# Nanobody design against a Lactococcus mRNA interferase

The target was an mRNA interferase from Lactococcus.

Target sequence: MTQIKQGDIIIANLNPKQGHEQQGFRPLLVLSNDIVDQYSNVVIVAPISSTERRLPLYIDLPKNLKTNGVVLLDQLTTIDYRSRGAKKAEAVSKEFLQEVLDVAQRIFKI

Starting nanobody, numbered sequentially along the chain: QVQLQESGGGLVQAGGSLRLSCAASGRTDSIKVSGWFRQAPGKEREFVAAVFLKTDITYNADSVKGRFTISRDNAKNTVSLQMNSLKPEDTAVYYCAASLVLETNEPAYDYWGQGTQVTVSS

Computed backbone of the complex, before any changes:
Amino acid sequence: MTQIKQGDIIIANLNPKQGHEQQGFRPLLVLSNDIVDQYSNVVIVAPISSTERRLPLYIDLPKNLKTNGVVLLDQLTTIDYRSRGAKKAEAVSKEFLQEVLDVAQRIFKI
Amino acid sequence: QVQLQESGGGLVQAGGSLRLSCAASGRTDSIKVSGWFRQAPGKEREFVAAVFLKTDITYNADSVKGRFTISRDNAKNTVSLQMNSLKPEDTAVYYCAASLVLETNEPAYDYWGQGTQVTVSS
């Protein structure tokens, strides 16, 4: 498995289920820096959705990517990507990543 | 609209191999995920494998992991399922499915083929 880094779009299962239920793999944008993975063996991700709805914490992906959709910054999740079948699809540009992170930090301001 | 047609099913001895193909026609450029499902008599339809078409990232159900490989054929409008080391419990009707969204769960698939029978004799 390729090392997963900040700014990667990965495919992984957010909602693992037991029994006969279908696997739910979907694209996720990795937002956390390497320190989180180094110390805690997890990453913080935002799901990428096909929704046409737009809210203040939603950011459209650039049109030139293989992945399409909207980054949902109000649905951040911590995952152990090693146990969830994560595979790297592509990486976003540093410029787009910075735009996303600038918006995401708003949920942590006082 | 998208139309899907499976081919390649048949009768095979346990331990043998088959290759299924799914030909897509219509507005195939809108397809994001292609998958295979199967249904044995008296059982619910179950996920077998999926491929994300732009990245070629694939996933297999645990029951077929290491034995089945989903791939795109060189024609680009065809998705195949290579089935190796077949077991009698793999006997089922196999369905090709296509999704317009980047998800592999069954409700995400809008288009389905008619199915092809695979029978594995012991």
């Amino acid at each position: 498995m390729t090392q997963i880094k900040q700014g990667d779009i990965i495919i992984a299962n957010l909602n693992p289920k037991q029994g006969h239920e279908q696997q739910g793999f979907r694209p996720l944008l990795v937002l956390s820096n390497d320190i989180v993975d180094q110390y805690s063996n997890v990453v913080i991700v935002a799901p990428i959705s096909s929704t046409e709805r737009r809210l203040p914490l939603y950011i459209d992906l650039p049109k030139n990517l293989k992945t399409n959709g909207v980054v949902l910054l109000d649905q951040l999740t911590t995952i152990d990507y090693r146990s969830r079948g994560a595979k790297k699809a592509e990486a976003v540009s540093k410029e787009f990543l910075q735009e996303v992170l600038d918006v995401a930090q708003r949920i942590f301001k006082i | 609209q998208v139309q899907l047609q499976e081919s390649g099913g048949g009768l095979v001895q346990a331990g043998g191999s088959l290759r299924l193909s799914c030909a897509a026609s219509g507005r195939t450029d809108s397809i994001k995920v292609s998958g295979w499902f199967r249904q044995a008599p008296g059982k619910e339809r179950e996920f077998v494998a999926a491929v994300f078409l732009k990245t070629d990232i694939t996933y297999n159900a645990d029951s077929v992991k290491g034995r089945f490989t989903i791939s795109r054929d060189n024609a680009k409008n065809t998705v195949s399922l290579q089935m190796n080391s077949l077991k009698p419990e793999d006997t089922a009707v196999y369905y090709c499915a296509a999704s317009l969204v980047l998800e592999t769960n069954e409700p995400a698939y809008d288009y389905w083929g008619q199915g092809t029978q695979v029978t594995v004799s012991s």

All structures and binding effects here were model predictions, and experiments might show something different.

## Round 1: Tyr109 to His

The binder's Tyr109, a CDR3 residue with no steady target contact, was changed to His. The mutation was predicted to be deleterious, and the starting sequence remained the working design. The variant had no reliable binding pose, and direct contacts did not explain the loss.

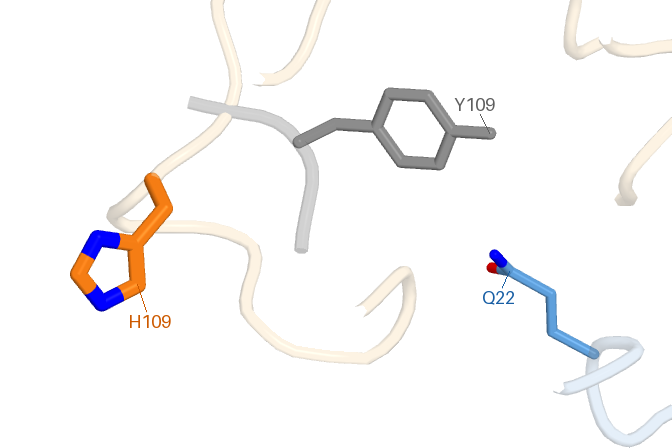
Tyr109 to His near target Gln22, with the old side chain gray, the new one orange and the target blue. Only one of the repeated predictions is pictured each time, with dashes for its possible hydrogen bonds; the text goes by what most predictions agree on, which may be fewer bonds.

## Round 2: Thr58 to Gln and Thr104 to Gln

Two binder threonines became Gln. Thr58 in CDR2 had hydrogen-bonded through its backbone to target Lys87, and Thr104 in CDR3 to the backbone of target Gln23 and Phe25. The variant was expected to be a weaker binder and was dropped. Its placement was uncertain. Gln may have been too long to reproduce Thr104's bonds, though neither mutation was tested alone.

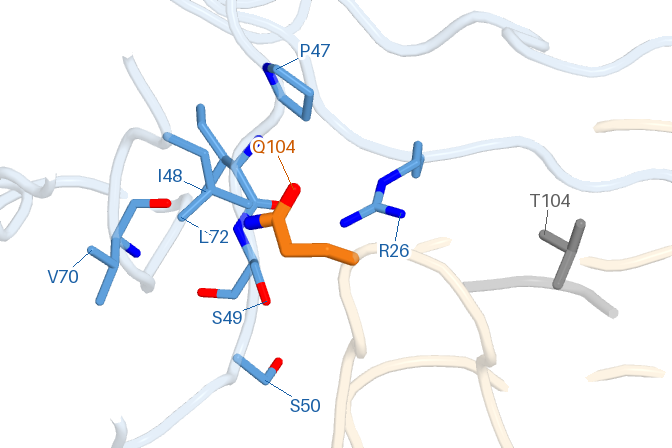
Thr104 to Gln, with target residues including Arg26, Pro47 and Ser50.

## Round 3: Thr55 to Ile and Thr104 to Leu

Ile replaced CDR2 Thr55, which lay against target Lys66 and Ala89, and Leu replaced Thr104, the partner of the target's Gln23 and Phe25 backbone. Together they were predicted to be deleterious, and neither was kept. No dependable pose emerged. Leu, like Gln, lacked the hydroxyl of Thr104, a plausible common cause, but Ile55 could also have contributed.

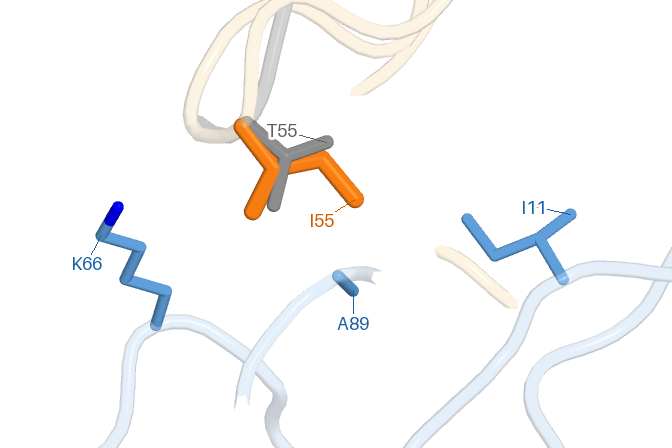
Thr55 to Ile beside target Ile11, Lys66 and Ala89.

## Round 4: Lys54 to Ser and Tyr59 to Gln

In CDR2, Lys54, which rested on target Lys66, became Ser, and Tyr59 became Gln. The tyrosine had hydrogen-bonded to the backbone of target Ile11 and Gly85 and packed against Ile11, Phe25 and Lys87. The pair was predicted to be beneficial and entered the working design.

Ser54 hydrogen-bonded to the Lys66 backbone, while Gln59 preserved the tyrosine's contacts apart from packing against Ile11. Elsewhere, binder Phe52 gained packing against target Arg26 and binder Thr104 against Phe25, while binder Val101 loosened from Ser50. Trading a positive charge beside Lys66 for a hydrogen bond may have helped, but the two effects were not separated.

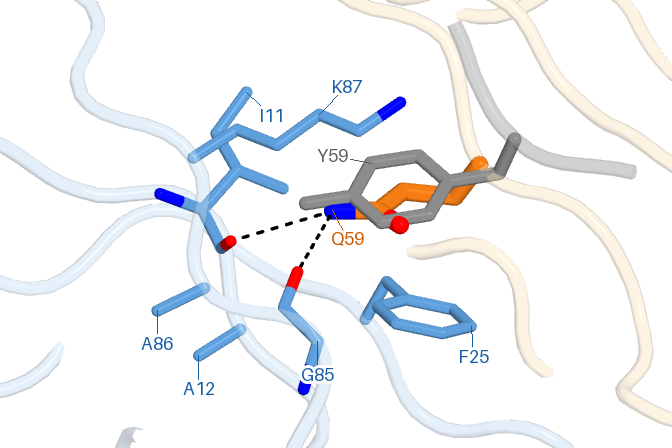
Tyr59 to Gln among target Ile11, Phe25, Gly85 and Lys87.

## Round 5: Thr55 to Val

Binder Thr55, in contact with target Lys66 and Ala89, became Val, exchanging a hydroxyl for a methyl group. A much weaker binder was expected, so Thr stayed. The variant could not be placed reliably, and the old contacts offered no explanation for so large an effect from a residue of similar shape.

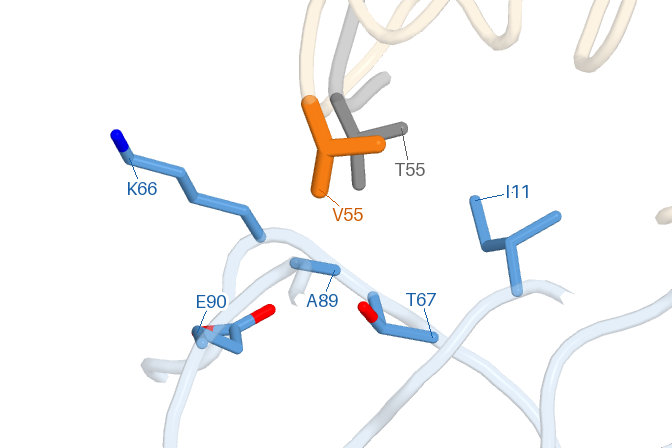
Thr55 to Val near target Ile11, Lys66 and Ala89.

## Round 6: Thr55 to Val and Val101 to Ile

Thr55 to Val, beside target Lys66 and Ala89, was combined with Val101 to Ile in CDR3, where the valine only grazed target Ser50. The combination was predicted to be strongly deleterious and was discarded. The pose again remained unresolved. Val55 alone had caused a large predicted loss, so this round said little about Ile101.

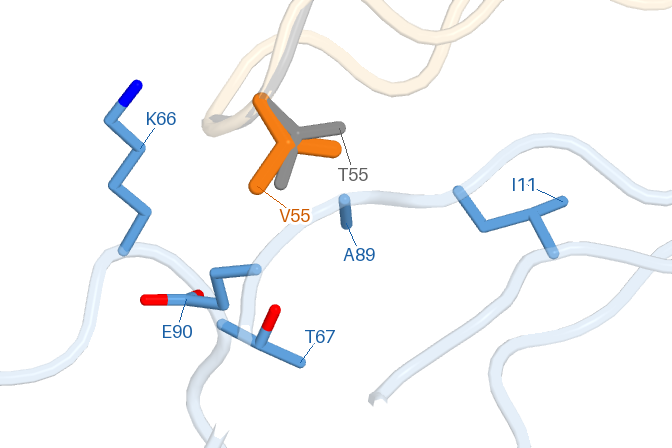
Thr55 to Val with target Lys66, Thr67, Ala89 and Glu90.

## Round 7: Leu102 to Arg

Arg replaced CDR3 Leu102, which in the working design sat against target Pro27 and Ser50. This variant was expected to be a far weaker binder, and Leu was retained. No trustworthy contacts could be assigned. A long, charged side chain was probably a poor match for the nonpolar ring of Pro27.

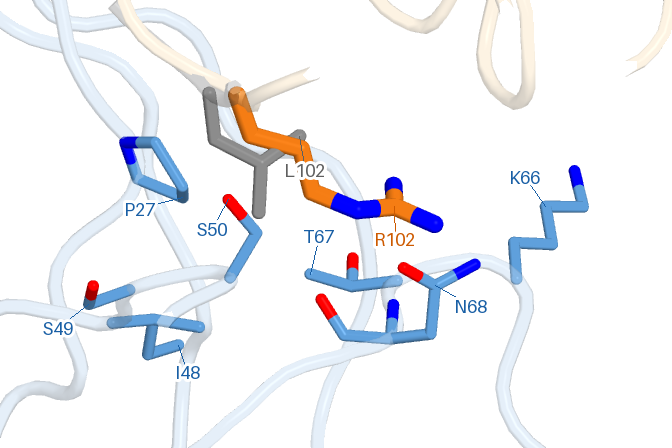
Leu102 to Arg near target Pro27, Ser50 and Thr67.

## Round 8: Val101 to Ile and Leu102 to Met

Binder Val101, lightly touching target Ser50, became Ile, and Leu102, against target Pro27 and Ser50, became Met. The result was expected to be a stronger binder and became the working design.

Ile101 now packed against Ser50, and Met102 against Pro27 and Thr67. Binder Phe47 and Phe52 lost their packing against target Gln23 and Arg26, respectively, and binder Thr104 lost its bond to the Gln23 backbone. Ile's extra carbon and Met's flexible, uncharged chain may have fitted this surface well enough to compensate, although neither could be credited alone.

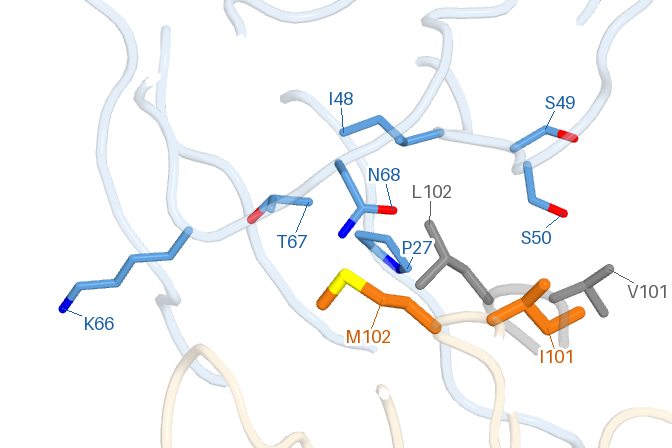
Val101 to Ile and Leu102 to Met beside target Pro27, Ser50 and Thr67.

## Round 9: Lys32 to Arg and Ile101 to Phe

CDR1 Lys32, which just brushed target Asn68, was changed to Arg, and binder Ile101, resting on target Ser50, to Phe. The predicted effect was strongly deleterious, and both were rejected. The complex had no well-defined pose. The aromatic ring may have been too bulky beside Ser50, though an effect of Arg32 could not be excluded.

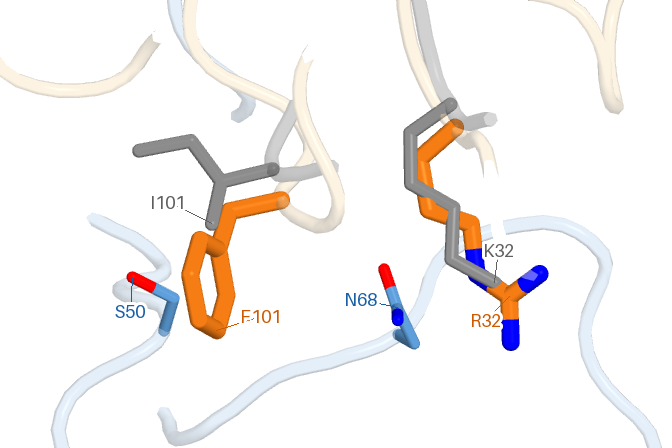
Lys32 to Arg and Ile101 to Phe with target Ser50 and Asn68.

## Round 10: Lys32 to Gly and Ile101 to Pro

Gly replaced Lys32 at its marginal contact with target Asn68, and Pro replaced Ile101 against target Ser50. A much weaker binder was expected, leaving the working design unchanged. No convincing pose was found. Because Gly loosens a backbone and Pro restricts it, either might have altered the shape of its loop.

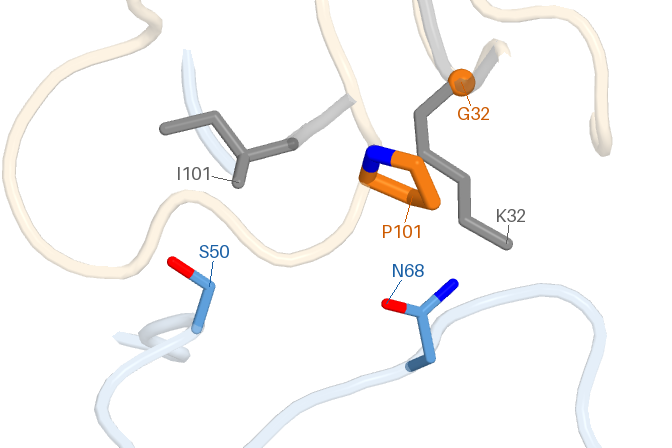
Lys32 to Gly and Ile101 to Pro with target Ser50 and Asn68.

## Round 11: Lys32 to Leu and Glu103 to Ile

Binder Lys32, at the edge of target Asn68, became Leu. CDR3 Glu103, which packed against target Arg26 and formed a salt bridge with it, became Ile. These mutations were predicted to be highly deleterious and were not adopted. The pose was uncertain, but Ile could not supply the salt bridge, a likely cost. Every variant lacking Lys32 had also fared badly, so its own role remained open.

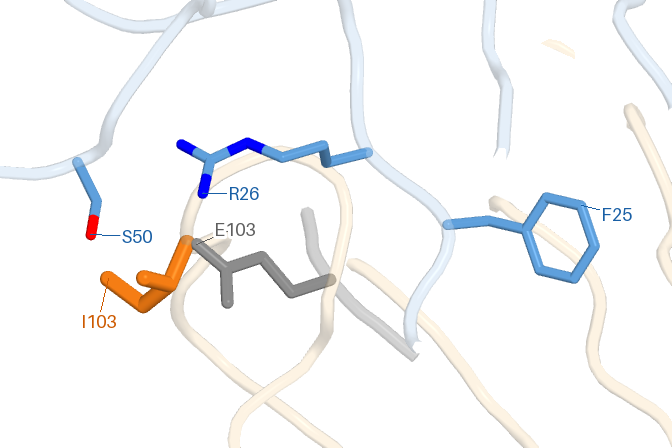
Glu103 to Ile near target Phe25, Arg26 and Ser50.

## Round 12: Thr55 to Val and Asn105 to His

Thr55, still against target Lys66 and Ala89, became Val, and CDR3 Asn105 became His. Asn105 had initially shared a backbone hydrogen bond with target Gln23 but by now only skimmed Gly24. The pair was predicted to be beneficial, and both were carried forward.

Val55 kept the threonine's packing, and His105 remained in slight contact with Gly24, so the contacts did not explain the gain. The contrast with rounds 5 and 6 suggested that Val55 depended on its context, which now included Met102 and His105.

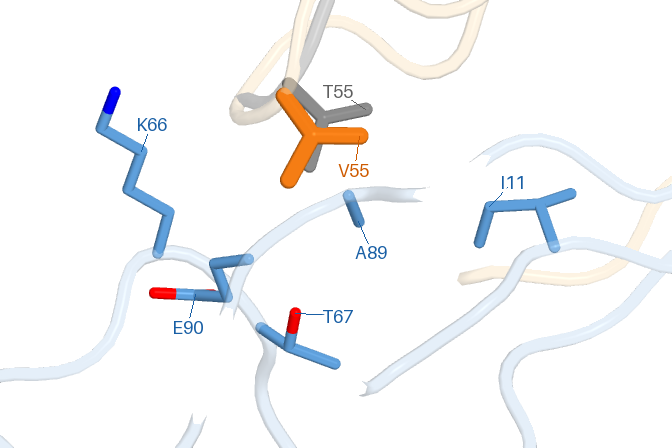
Thr55 to Val beside target Ile11, Lys66 and Ala89.

## Round 13: Phe52 to Thr and Thr58 to Phe

In CDR2, Thr replaced Phe52, which lay against target Ile11 and Phe25, and Phe replaced Thr58, whose backbone bonded to target Lys87. The variant was expected to be a far weaker binder and was set aside. It lacked a reliable pose. Removing the ring from a hydrophobic patch seemed the likelier cause, since a backbone bond at position 58 need not require Thr.

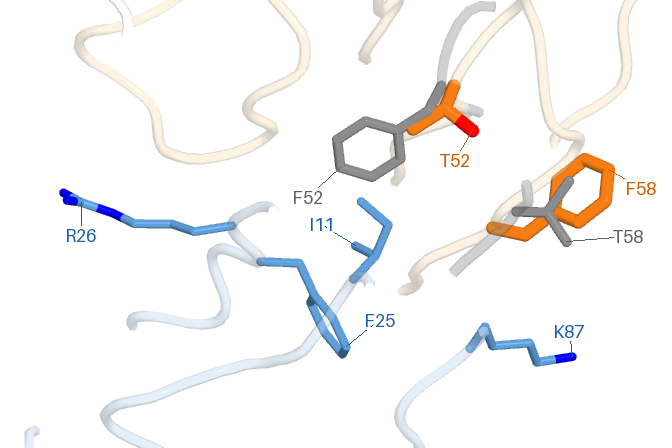
Phe52 to Thr and Thr58 to Phe with target Ile11, Phe25, Arg26 and Lys87.

## Round 14: Tyr109 to Phe

Binder Tyr109, still without a lasting target contact, became Phe. Removing its hydroxyl was predicted to be beneficial, and Phe109 joined the working design. It made no steady contact either, but framework Phe47 gained packing against target Phe25. The effect was probably indirect: a nonpolar ring may have supported CDR3 better than Tyr or the smaller, more polar His.

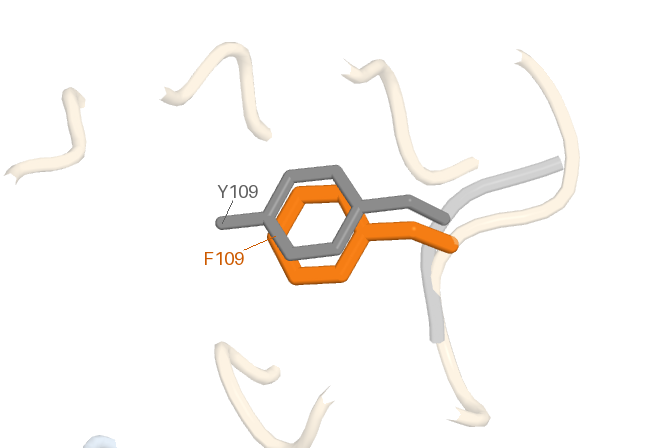
Tyr109 to Phe, with no target residue close enough to draw.

## Round 15: Ser54 to Thr and Thr58 to Tyr

Binder Ser54, which touched target Lys66 and bonded to its backbone, became Thr. Thr58, bonded through its own backbone to target Lys87, became Tyr. The predicted effect was about neutral, and the working design stood. Both hydrogen bonds persisted, although Thr54 no longer packed against Lys66. The retained hydroxyl at 54 and the backbone-only contact at 58 probably accounted for this tolerance.

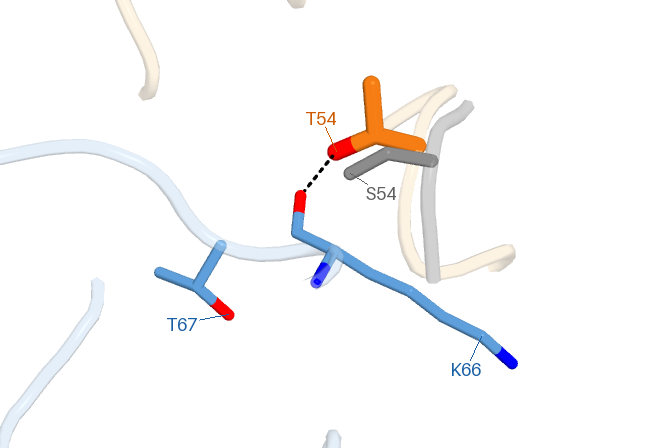
Ser54 to Thr beside target Lys66 and Thr67.

## Round 16: Gln59 to Glu and Glu103 to Val

Glu replaced binder Gln59, which bonded to the backbone of target Ile11 and Gly85 and packed against Phe25 and Lys87. Val replaced Glu103, the salt-bridge partner of target Arg26. A weaker binder was expected, and neither mutation was kept.

Glu59 lay against Ile11 and Phe25 without the backbone bonds or Lys87 packing. Val103 still touched Arg26 but formed no salt bridge, while binder His105 gained a hydrogen bond to target Gln23. Either polar loss could have mattered: Val carried no charge, and a Glu carboxylate, unlike Gln or Tyr, could not donate a hydrogen bond.

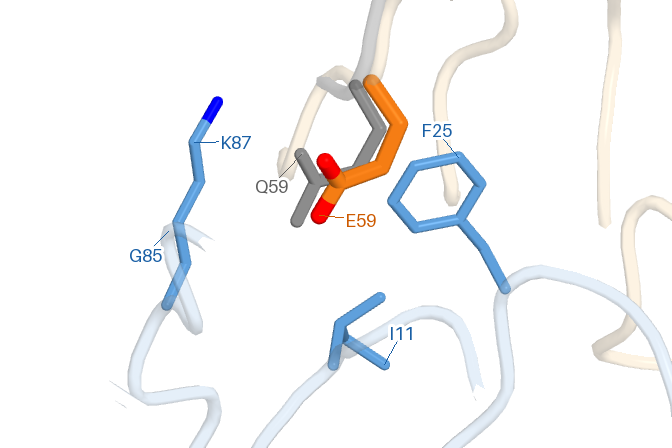
Gln59 to Glu among target Ile11, Phe25, Gly85 and Lys87.

## The final design and its mutations

The best design came from round 14: QVQLQESGGGLVQAGGSLRLSCAASGRTDSIKVSGWFRQAPGKEREFVAAVFLSVDITQNADSVKGRFTISRDNAKNTVSLQMNSLKPEDTAVYYCAASLIMETHEPAFDYWGQGTQVTVSS

It carried Lys54 to Ser, Thr55 to Val, Tyr59 to Gln, Val101 to Ile, Leu102 to Met, Asn105 to His and Tyr109 to Phe. It was expected to be a much stronger binder than the starting nanobody, and its interface was modelled with confidence.

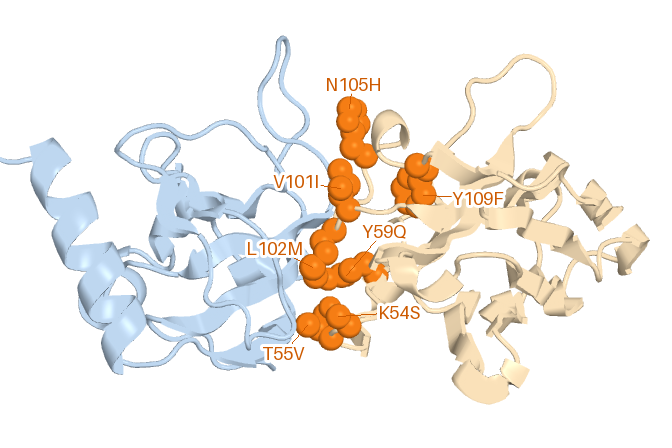
The final complex, with the target pale blue, the binder pale orange and the mutated side chains as orange spheres.

## What the predictions favored

The predictions favored hydrophobic cover for the target's strands, with binder Phe52 against Ile11 and Phe25, Phe47 against Phe25, and the never-mutated Ile57 against Ile11, Lys87 and Ala89. In CDR3, they favored moderately sized nonpolar residues: Ile101 against target Ser50, and Met102 against Pro27 and Thr67.

The favored polar groups mostly met target backbone: a small hydroxyl residue at binder position 54 for Lys66, a hydrogen-bond donor such as Gln at 59 for Ile11 and Gly85, and Thr104 for Phe25. Binder Glu103 supplied the negative charge for target Arg26. Away from direct contact, Phe was preferred at binder position 109. Position 58 accepted Tyr alongside Thr54, whereas Val55 appeared to depend on context.

Among binder mutations, the predictions argued directly against Arg102 and His109. With less certainty, because the mutations came in pairs, they also argued against Phe or Pro at 101, Glu at 59, and replacing Lys32, Phe52, Glu103 or Thr104.